# An antibody Fv against the ACT domain of Escherichia coli GTP pyrophosphokinase

The starting design is an antibody Fv whose heavy chain lies over a helix of the target and its flanking loops, while its light chain reaches across the neighbouring strands. The target is the ACT domain of GTP pyrophosphokinase from Escherichia coli.

Target sequence: VVRVVANDRSGLLRDITTILANEKVNVLGVASRSDTKQQLATIDMTIEIYNLQVLGRVLGKLNQVPDVIDARRLHG

Starting design: VH: EVQLVQSGAEVKKPGSSVKVSCKASGGTFNNYTFSWVRQAPGQGLEWMGGIIPLIDVANYAQKFQGRVTITADESTSTAYMELSSLRSEDTAVYYCARGELNSSRDRHGLMSWGQGTLVTVSS VL: NFMLTQPHSVSESPGKTVTISCTRSSGSIDDDSVYWYQQRPGSAPTTVIYRNSERPSGVPDRFSGSIDSSSNSASLTISGLKTEDEADYYCQSYDYSTQSIVFGGGTKLTVL

Backbone model:
């Protein structure tokens, strides 16, 4: 599971999901939670990855998205 | 200008399946999310599930898990909902609705609605 | 998982103001945005409020939405009631724990 914590804004989910689509990773699930008072988003994505280099590249690209605070793999 | 045009009314027997289509126009299909919502006669709205076509991910309400399949075809700009093992309680108007793949806080909002498809399940 | 509770019916005279409540049973109303849908008899729903308080284009400014965190509820307020406002109204939010959209039970508004 990859967790993205971000300042929520217009286009946020499209930017994040476009990265996943362009990397052609198999996405098994997406769950998003919003804190409307703090304007924060937490987005949990279950992806199927057999290669740690692909995971590292995906996390790197996610961390470069404007308004993303942190993108990390959750412990397994 | 957004239009969601659904397939026509259907009469089905118990135990069969139904597949309802929802053709979308206006905008780029993969920029949106699609949900299916049903309404039994005289009752409220009930969410069945939805899909993010860009990454081909569908979520289903627990009540329908195992009986509903939601798919999307970008090449025809069409979302589909198939409900199997039909019972008389499944008699309802089935709506497709379109949301935006935009911010997290409005991911679950439904901005445009189809005209509805009446599915009648009777023996 | 939670429920959204709305009054079954409300009524009020033309020109007056009505408020329809939408109370969340567990967890916080602030966890996700609330949306409001209007459904006239025989018609598909239409969206009248999104993101708690915002109006889509074409929705009159006499429709407003608000959140009251202390009562764990959302409200739809319609001022200057017109007979054309007679409809069913549904609130909607999202339950992260079940990853499901949740609708309120609906409120029939009668304009007397």
């Amino acid at each position: 599971v990859v967790r993205v914590v971000a300042n929520d804004r217009s286009g946020l989910l499209r930017d994040i999901t476009t990265i996943l689509a362009n990397e052609k990773v198999n996405v098994l699930g997406v769950a998003s939670r919003s804190d409307t008072k703090q304007q924060l988003a937490t987005i949990d994505m279950t992806i199927e990855i057999y290669n740690l280099q692909v995971l590292g590249r995906v996390l790197g690209k996610l961390n470069q998205v404007p308004d993303v605070i942190d993108a990390r793999r959750l412990h397994g | 200008e957004v239009q969601l045009v659904q397939s026509g009314a259907e009469v089905k027997k118990p135990g069969s399946s139904v597949k309802v289509s929802c053709k979308a126009s206006g905008g780029t299909f993969n920029n949106y999310t699609f949900s299916w919502v049903r309404q039994a006669p005289g009752q409220g709205l009930e969410w069945m599930g939805g899909i993010i076509p860009l990454i081909d991910v569908a979520n289903y309400a627990q009540k329908f898990q195992g009986r509903v399949t939601i798919t999307a075809d970008e090449s025809t700009s069409t979302a589909y909902m198939e409900l199997s093992s039909l019972r008389s309680e499944d008699t309802a108007v089935y709506y497709c609705a379109r949301g935006e793949l935009n911010s997290s806080r409005d991911r679950h909002g439904l901005m445009s609605w189809g005209q509805g498809t009446l599915v009648t399940v009777s023996s | 998982n939670f429920m959204l509770t709305q009054p079954h019916s409300v009524s009020e005279s033309p020109g007056k103001t009505v408020t329809i409540s939408c109370t969340r049973s567990s967890g916080s109303i602030d966890d996700d945005s609330v949306y409001w849908y209007q459904q006239r008899p025989g018609s598909a729903p239409t969206t009248v409020i999104y993101r708690n308080s915002e109006r889509p284009s074409g929705v009159p400014d006499r429709f407003s939405g608000s959140i009251d965190s202390s009562s764990n509820s959302a409200s739809l307020t319609i001022s200057g009631l017109k007979t054309e406002d007679e409809a069913d109204y549904y609130c909607q939010s999202y339950d992260y724990s079940t990853q499901s959209i949740v609708f309120g039970g609906g409120t029939k508004l009668t304009v007397l």

All structures and effects on binding described here are computed rather than measured. Binder residues carry the prefix H: or L: for the heavy or light chain, target residues carry none, and numbering is sequential along each chain.

In CDR-H2, H:L54 and H:I55 rest against helical T17 and A21, and H:V57 covers V27 and G29. CDR-H3 hydrogen-bonds to the loop leading into the helix, largely through H:N102, while H:L101 lies against L13, R14 and T17. In the light chain, L:Y96 spans A31 to R33 and L:D30 forms a salt bridge with K37. Each variant is compared with the best design so far, called the template.

## The helix entrance and the strand face

H:V57T/H:N102E/H:S104A is predicted to make the Fv a tighter binder than the starting design. Threonine keeps valine's shape and contacts but adds a hydrogen bond to the V27 backbone. H:E102 retains the hold on S10 to L13 and gains a salt bridge with R14, whereas H:A104 gives up serine's bond to S34. The new polar contacts may outweigh that loss, though no substitution can be credited alone. This variant becomes the template.

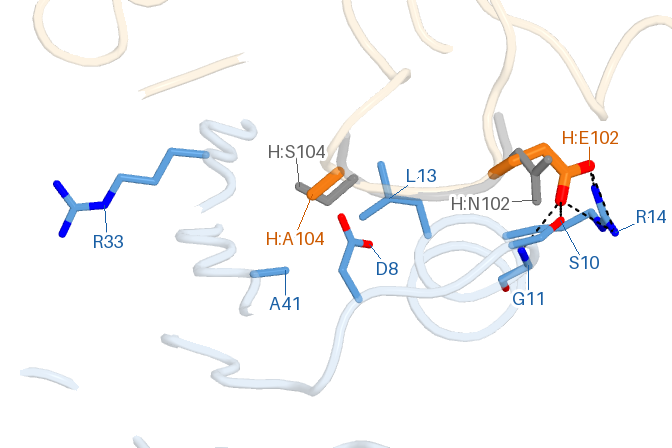
H:N102E and H:S104A near D8, S10 and R14, with old side chains in gray, new ones in orange and target residues in blue. The close-ups each come from a single predicted structure, whose polar contacts are dashed; the discussion ignores those that don't recur across predictions.

The variant carrying H:T57V/H:L101G/H:E102N falls far short of the template in predicted binding. The reversions remove the V27 hydrogen bond and the R14 salt bridge, and glycine only grazes L13 where leucine lay against L13 and T17. Lost nonpolar cover and a more flexible loop plausibly contribute, but the glycine is not tested alone. The template stands.

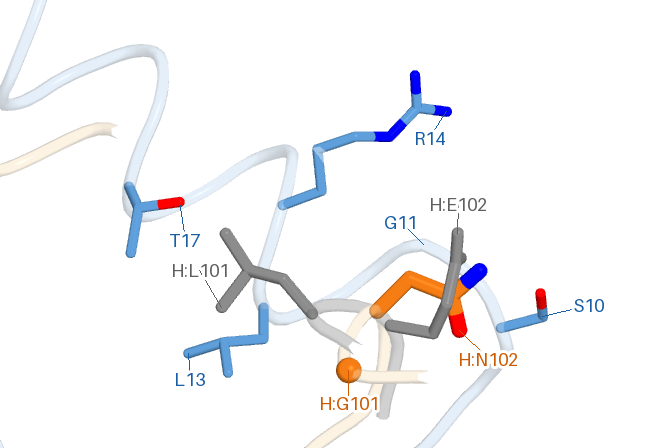
H:E102N and H:L101G beside S10, L13, R14 and T17.

Modelling suggests that H:N31Q/H:T57W/L:Y96S scarcely affects recognition of the target. H:Q31 meets R14 as asparagine did. H:W57 spreads over V27 to V30 and bonds to the backbone of L28 instead of V27, while L:S96 surrenders most of tyrosine's strand contact and its bond to D44. A gain at one site may offset a loss at the other, and none of the substitutions is kept.

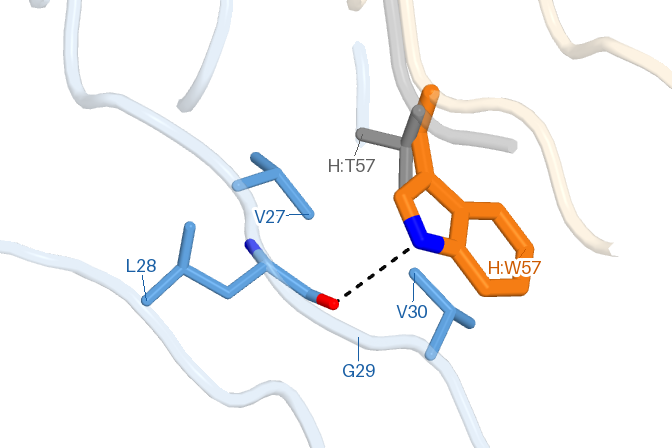
H:T57W alongside V27, L28, G29 and V30.

Were the template to take on L:Y96F/L:I101V, the expected result would be an improvement in binding. Phenylalanine cannot hydrogen-bond to D44, but it keeps the contact with A31 to R33 and also settles against T42 and D44. This patch appears to value a closely seated ring more than a hydroxyl. Neither residue at L:101 touches the target steadily, so contacts do not reveal its contribution. Both substitutions enter the template.

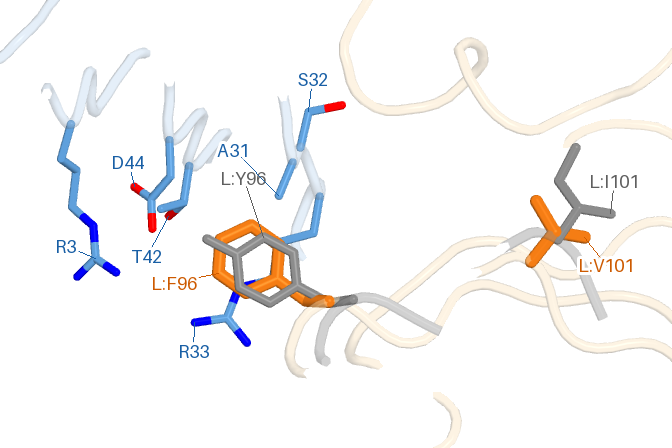
L:Y96F and L:I101V with target residues A31 to R33, T42 and D44.

## CDR-H3 and the light-chain loops

Within the binding region, H:R105Y/L:Q99I is computed to disfavor binding. H:Y105 keeps the backbone bond to D8 and adds contact with S34 and T36, and L:I99 touches A31 as glutamine did. These local contacts do not explain the decline. The cost may lie elsewhere, since H:N59 and H:R107 lose their hydrogen bonds to the V30 backbone. The variant is set aside.

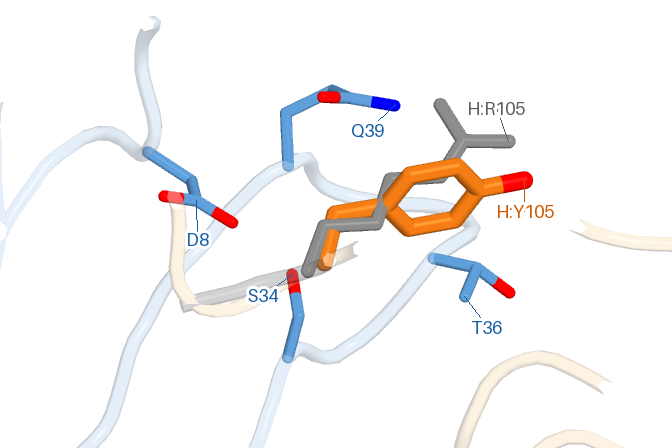
H:R105Y near D8, S34, T36 and Q39.

In the mutant H:E102N/H:A104S/L:F96Y, predicted binding is roughly preserved. H:N102 exchanges the R14 salt bridge for a backbone bond to the same residue, H:S104 regains S34, and L:Y96 trades the wider ring contact for its bond to D44. The salt bridge therefore seems dispensable in this combination. The template is unchanged.

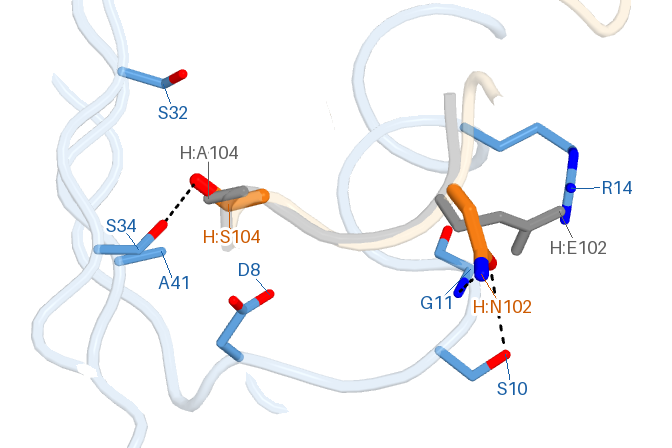
H:E102N and H:A104S among D8, S10, R14 and S34.

H:A104N/L:D30E is predicted to leave the Fv neither tighter nor looser than the template. Asparagine reaches further than alanine, hydrogen-bonding to S32, S34 and the R33 backbone and touching A41 and I43. L:E30 keeps the K37 salt bridge but loses the backbone bonds that L:D30 made with T36. The effects may cancel, and neither substitution is carried forward.

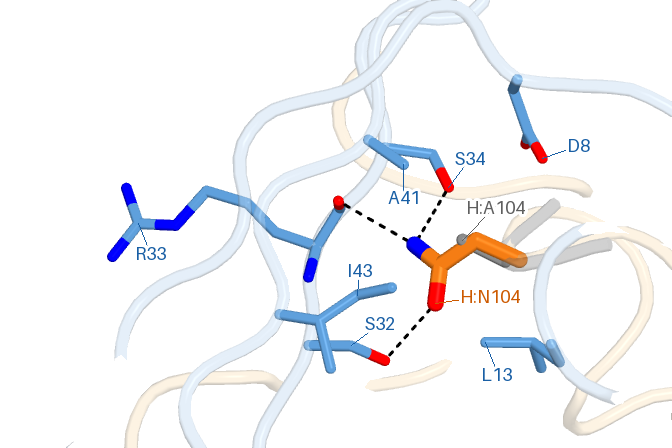
H:A104N facing S32 to S34, A41 and I43.

## The helix face and the adjoining strand

A variant bearing H:L54Y/H:L101V/L:N52H underperforms the template in modelled binding. H:Y54 adds T18 to leucine's contacts with T17 and A21, H:V101 stays on L13 and gains a backbone bond to R14, and L:H52 engages T36 more fully. However, H:E102 loses its interactions with S10 and R14, and L:D31 comes close to the like-charged D35. These indirect changes may outweigh the added contact, and the template remains.

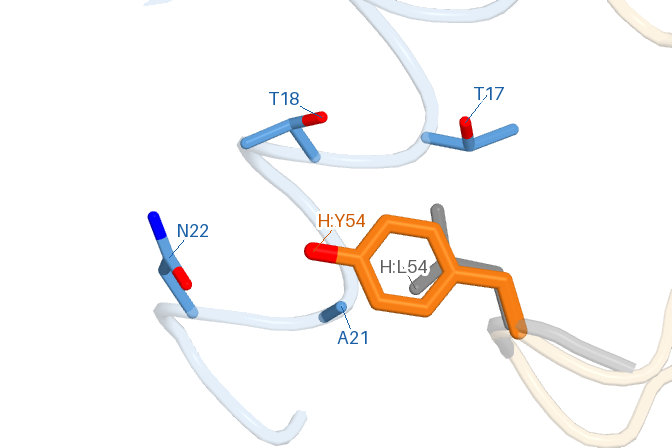
H:L54Y over T17, T18, A21 and N22.

The calculations suggest that H:R107S has little effect on recognition. Arginine lies against L13 and V30 and hydrogen-bonds to S32 and the V30 backbone, whereas serine merely brushes L13. The lost contacts do not account for so mild an outcome. Perhaps the cost of ordering and desolvating arginine consumes much of what it earns. The template keeps H:R107.

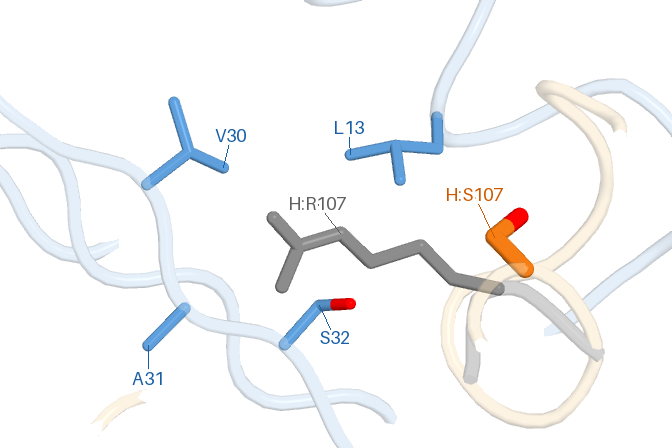
H:R107S beside L13, V30, A31 and S32.

## The loop leading into the helix

Introducing H:T57V/H:E102S/L:F96Y would bring essentially no change in computed binding. H:V57 loses the bond to V27, and L:Y96 withdraws from T42 and D44. H:S102 keeps the bond to S10 and replaces the salt bridge with a backbone bond to R14. The serine may compensate for the reversions, but the combination is not adopted.

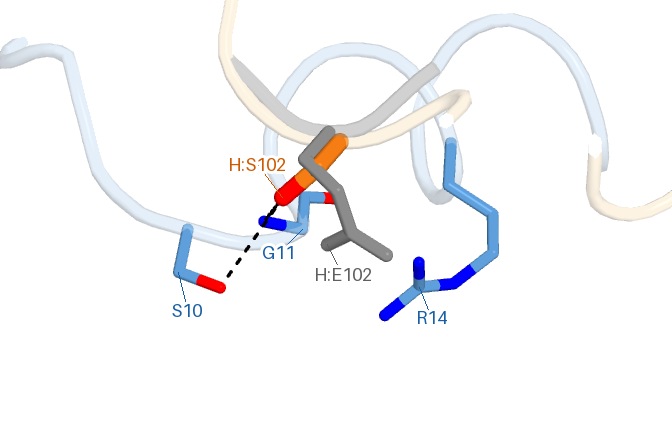
H:E102S next to S10, G11 and R14.

On its own, H:E102S within CDR-H3 is predicted to favor binding slightly. Serine still hydrogen-bonds to S10 and the G11 backbone, and its main chain now pairs with L12, L13 and R14. The salt bridge goes, but H:L101 gains contact with R14 and H:T57 with L28. The first turn of a helix exposes unpaired backbone amides, and a compact polar residue may fit against them a little more easily than glutamate. This variant becomes the template.

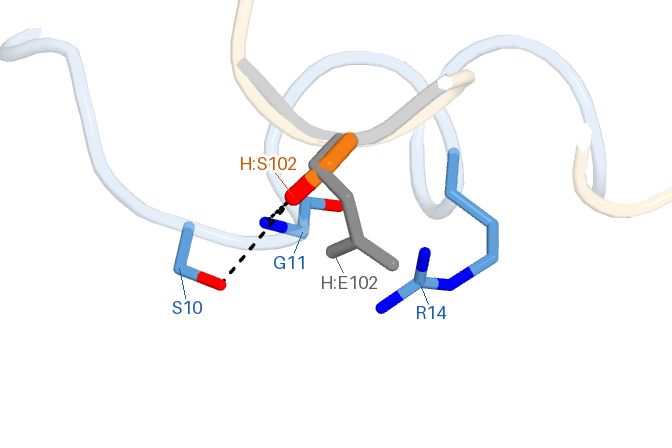
H:E102S with target residues S10, G11 and R14.

In the mutant H:L54R/H:S102Y/L:D32W, predicted binding is greatly diminished. Of serine's hydrogen-bond network, H:Y102 keeps only the backbone link to L13, suggesting that the ring is too large for this site. H:R54 bonds to T17 and T18 but leaves A21 and brings its positive charge near R14. L:W32 adds S32 to the existing contact with R33. Either heavy-chain substitution could explain the loss, and all three are discarded.

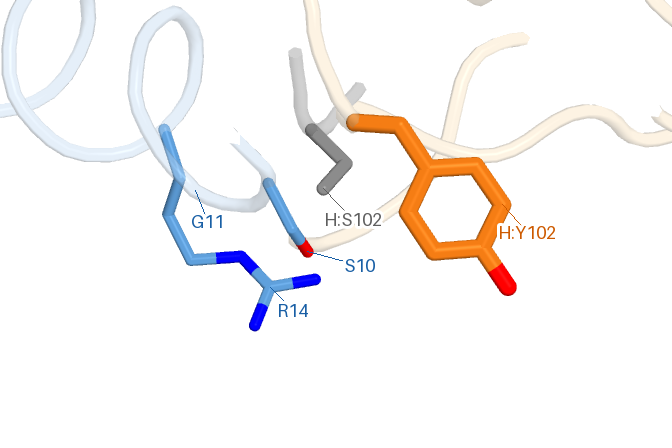
H:S102Y against S10, G11 and R14.

H:D56W/H:S103L is expected to make the Fv a far looser binder than the template. H:D56 only skims V27, and tryptophan finds no stable contact. H:S103 sits lightly along D8 to L13, whereas leucine presses against D8, R9 and S10, and neighbouring H:S102 loses its backbone bond to R14. Added bulk may displace the loop, although the tryptophan could also carry a cost. Neither is retained.

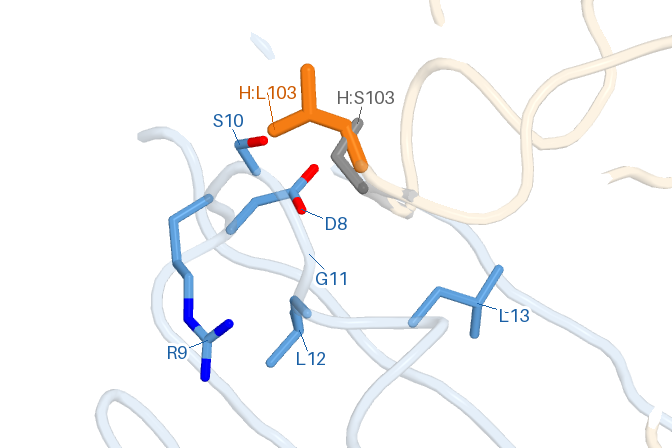
H:S103L along the target segment from D8 to L13.

## The strand face and its borders

The design carrying L:F96Y alone underperforms the template in computed binding. The hydroxyl restores the hydrogen bond to D44, but the ring no longer rests against T42 and D44. Elsewhere, H:N59 and H:S102 lose their bonds to the backbones of V30 and R14, respectively. This isolates a preference for phenylalanine in the present template, one that accompanying substitutions may have masked in the earlier reversions. L:F96 stays.

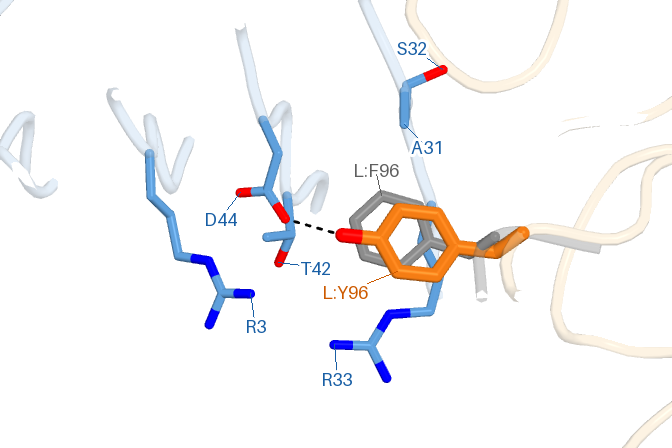
L:F96Y over A31 to R33, T42 and D44.

Modelling indicates that H:I55F/H:A104H severely hinders recognition. In the template, H:I55 nestles among T17, A21 and V27, and H:A104 touches I43 while its backbone bonds to D8. The variant cannot be placed reliably on the target, so its contacts are unknown. Crowding by a rigid ring at either site is plausible but unproven, and the template is kept.

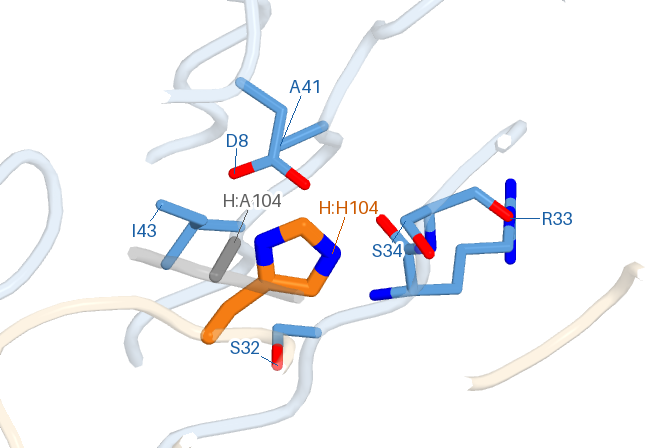
H:A104H with target residues D8, S32 to S34, A41 and I43.

## The interface as a whole

The best design overall is the template that arose from H:E102S alone. Relative to the start it carries H:V57T/H:N102S/H:S104A/L:Y96F/L:I101V, and it is predicted to bind far better, through a confidently modelled interface.

Final design: VH: EVQLVQSGAEVKKPGSSVKVSCKASGGTFNNYTFSWVRQAPGQGLEWMGGIIPLIDTANYAQKFQGRVTITADESTSTAYMELSSLRSEDTAVYYCARGELSSARDRHGLMSWGQGTLVTVSS VL: NFMLTQPHSVSESPGKTVTISCTRSSGSIDDDSVYWYQQRPGSAPTTVIYRNSERPSGVPDRFSGSIDSSSNSASLTISGLKTEDEADYYCQSYDFSTQSVVFGGGTKLTVL

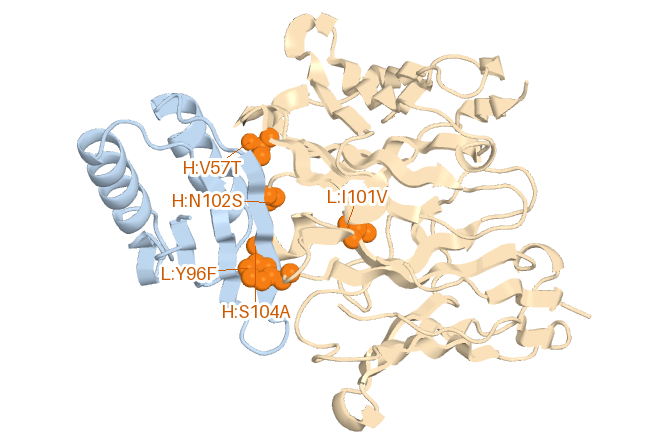
The whole final complex, with the target in pale blue, the binder in pale orange and side chains that differ from the start as orange spheres.

The predictions favor a CDR-H3 that meets the start of the target helix backbone to backbone. Serine at H:102 suits this site slightly better than glutamate, and asparagine is also accommodated. Beside it, the better designs keep leucine at H:101 against L13 and a small serine at H:103. H:104 accepts alanine, serine or asparagine in the combinations examined, while the long side chain of H:R107 appears dispensable.

In CDR-H2, the favored arrangement has aliphatic H:L54 and H:I55 over T17 and A21, with threonine at H:57 bonding to the V27 backbone. On the strands, the predictions prefer phenylalanine to tyrosine at L:96, and an acidic residue at L:30 pairs with K37.

The changes to avoid are bulky side chains at H:102 and H:103, rings at H:55 and H:104, glycine at H:101 and positive charge at H:54 near R14. Each occurs in a variant with much weaker predicted binding, although none is examined in isolation.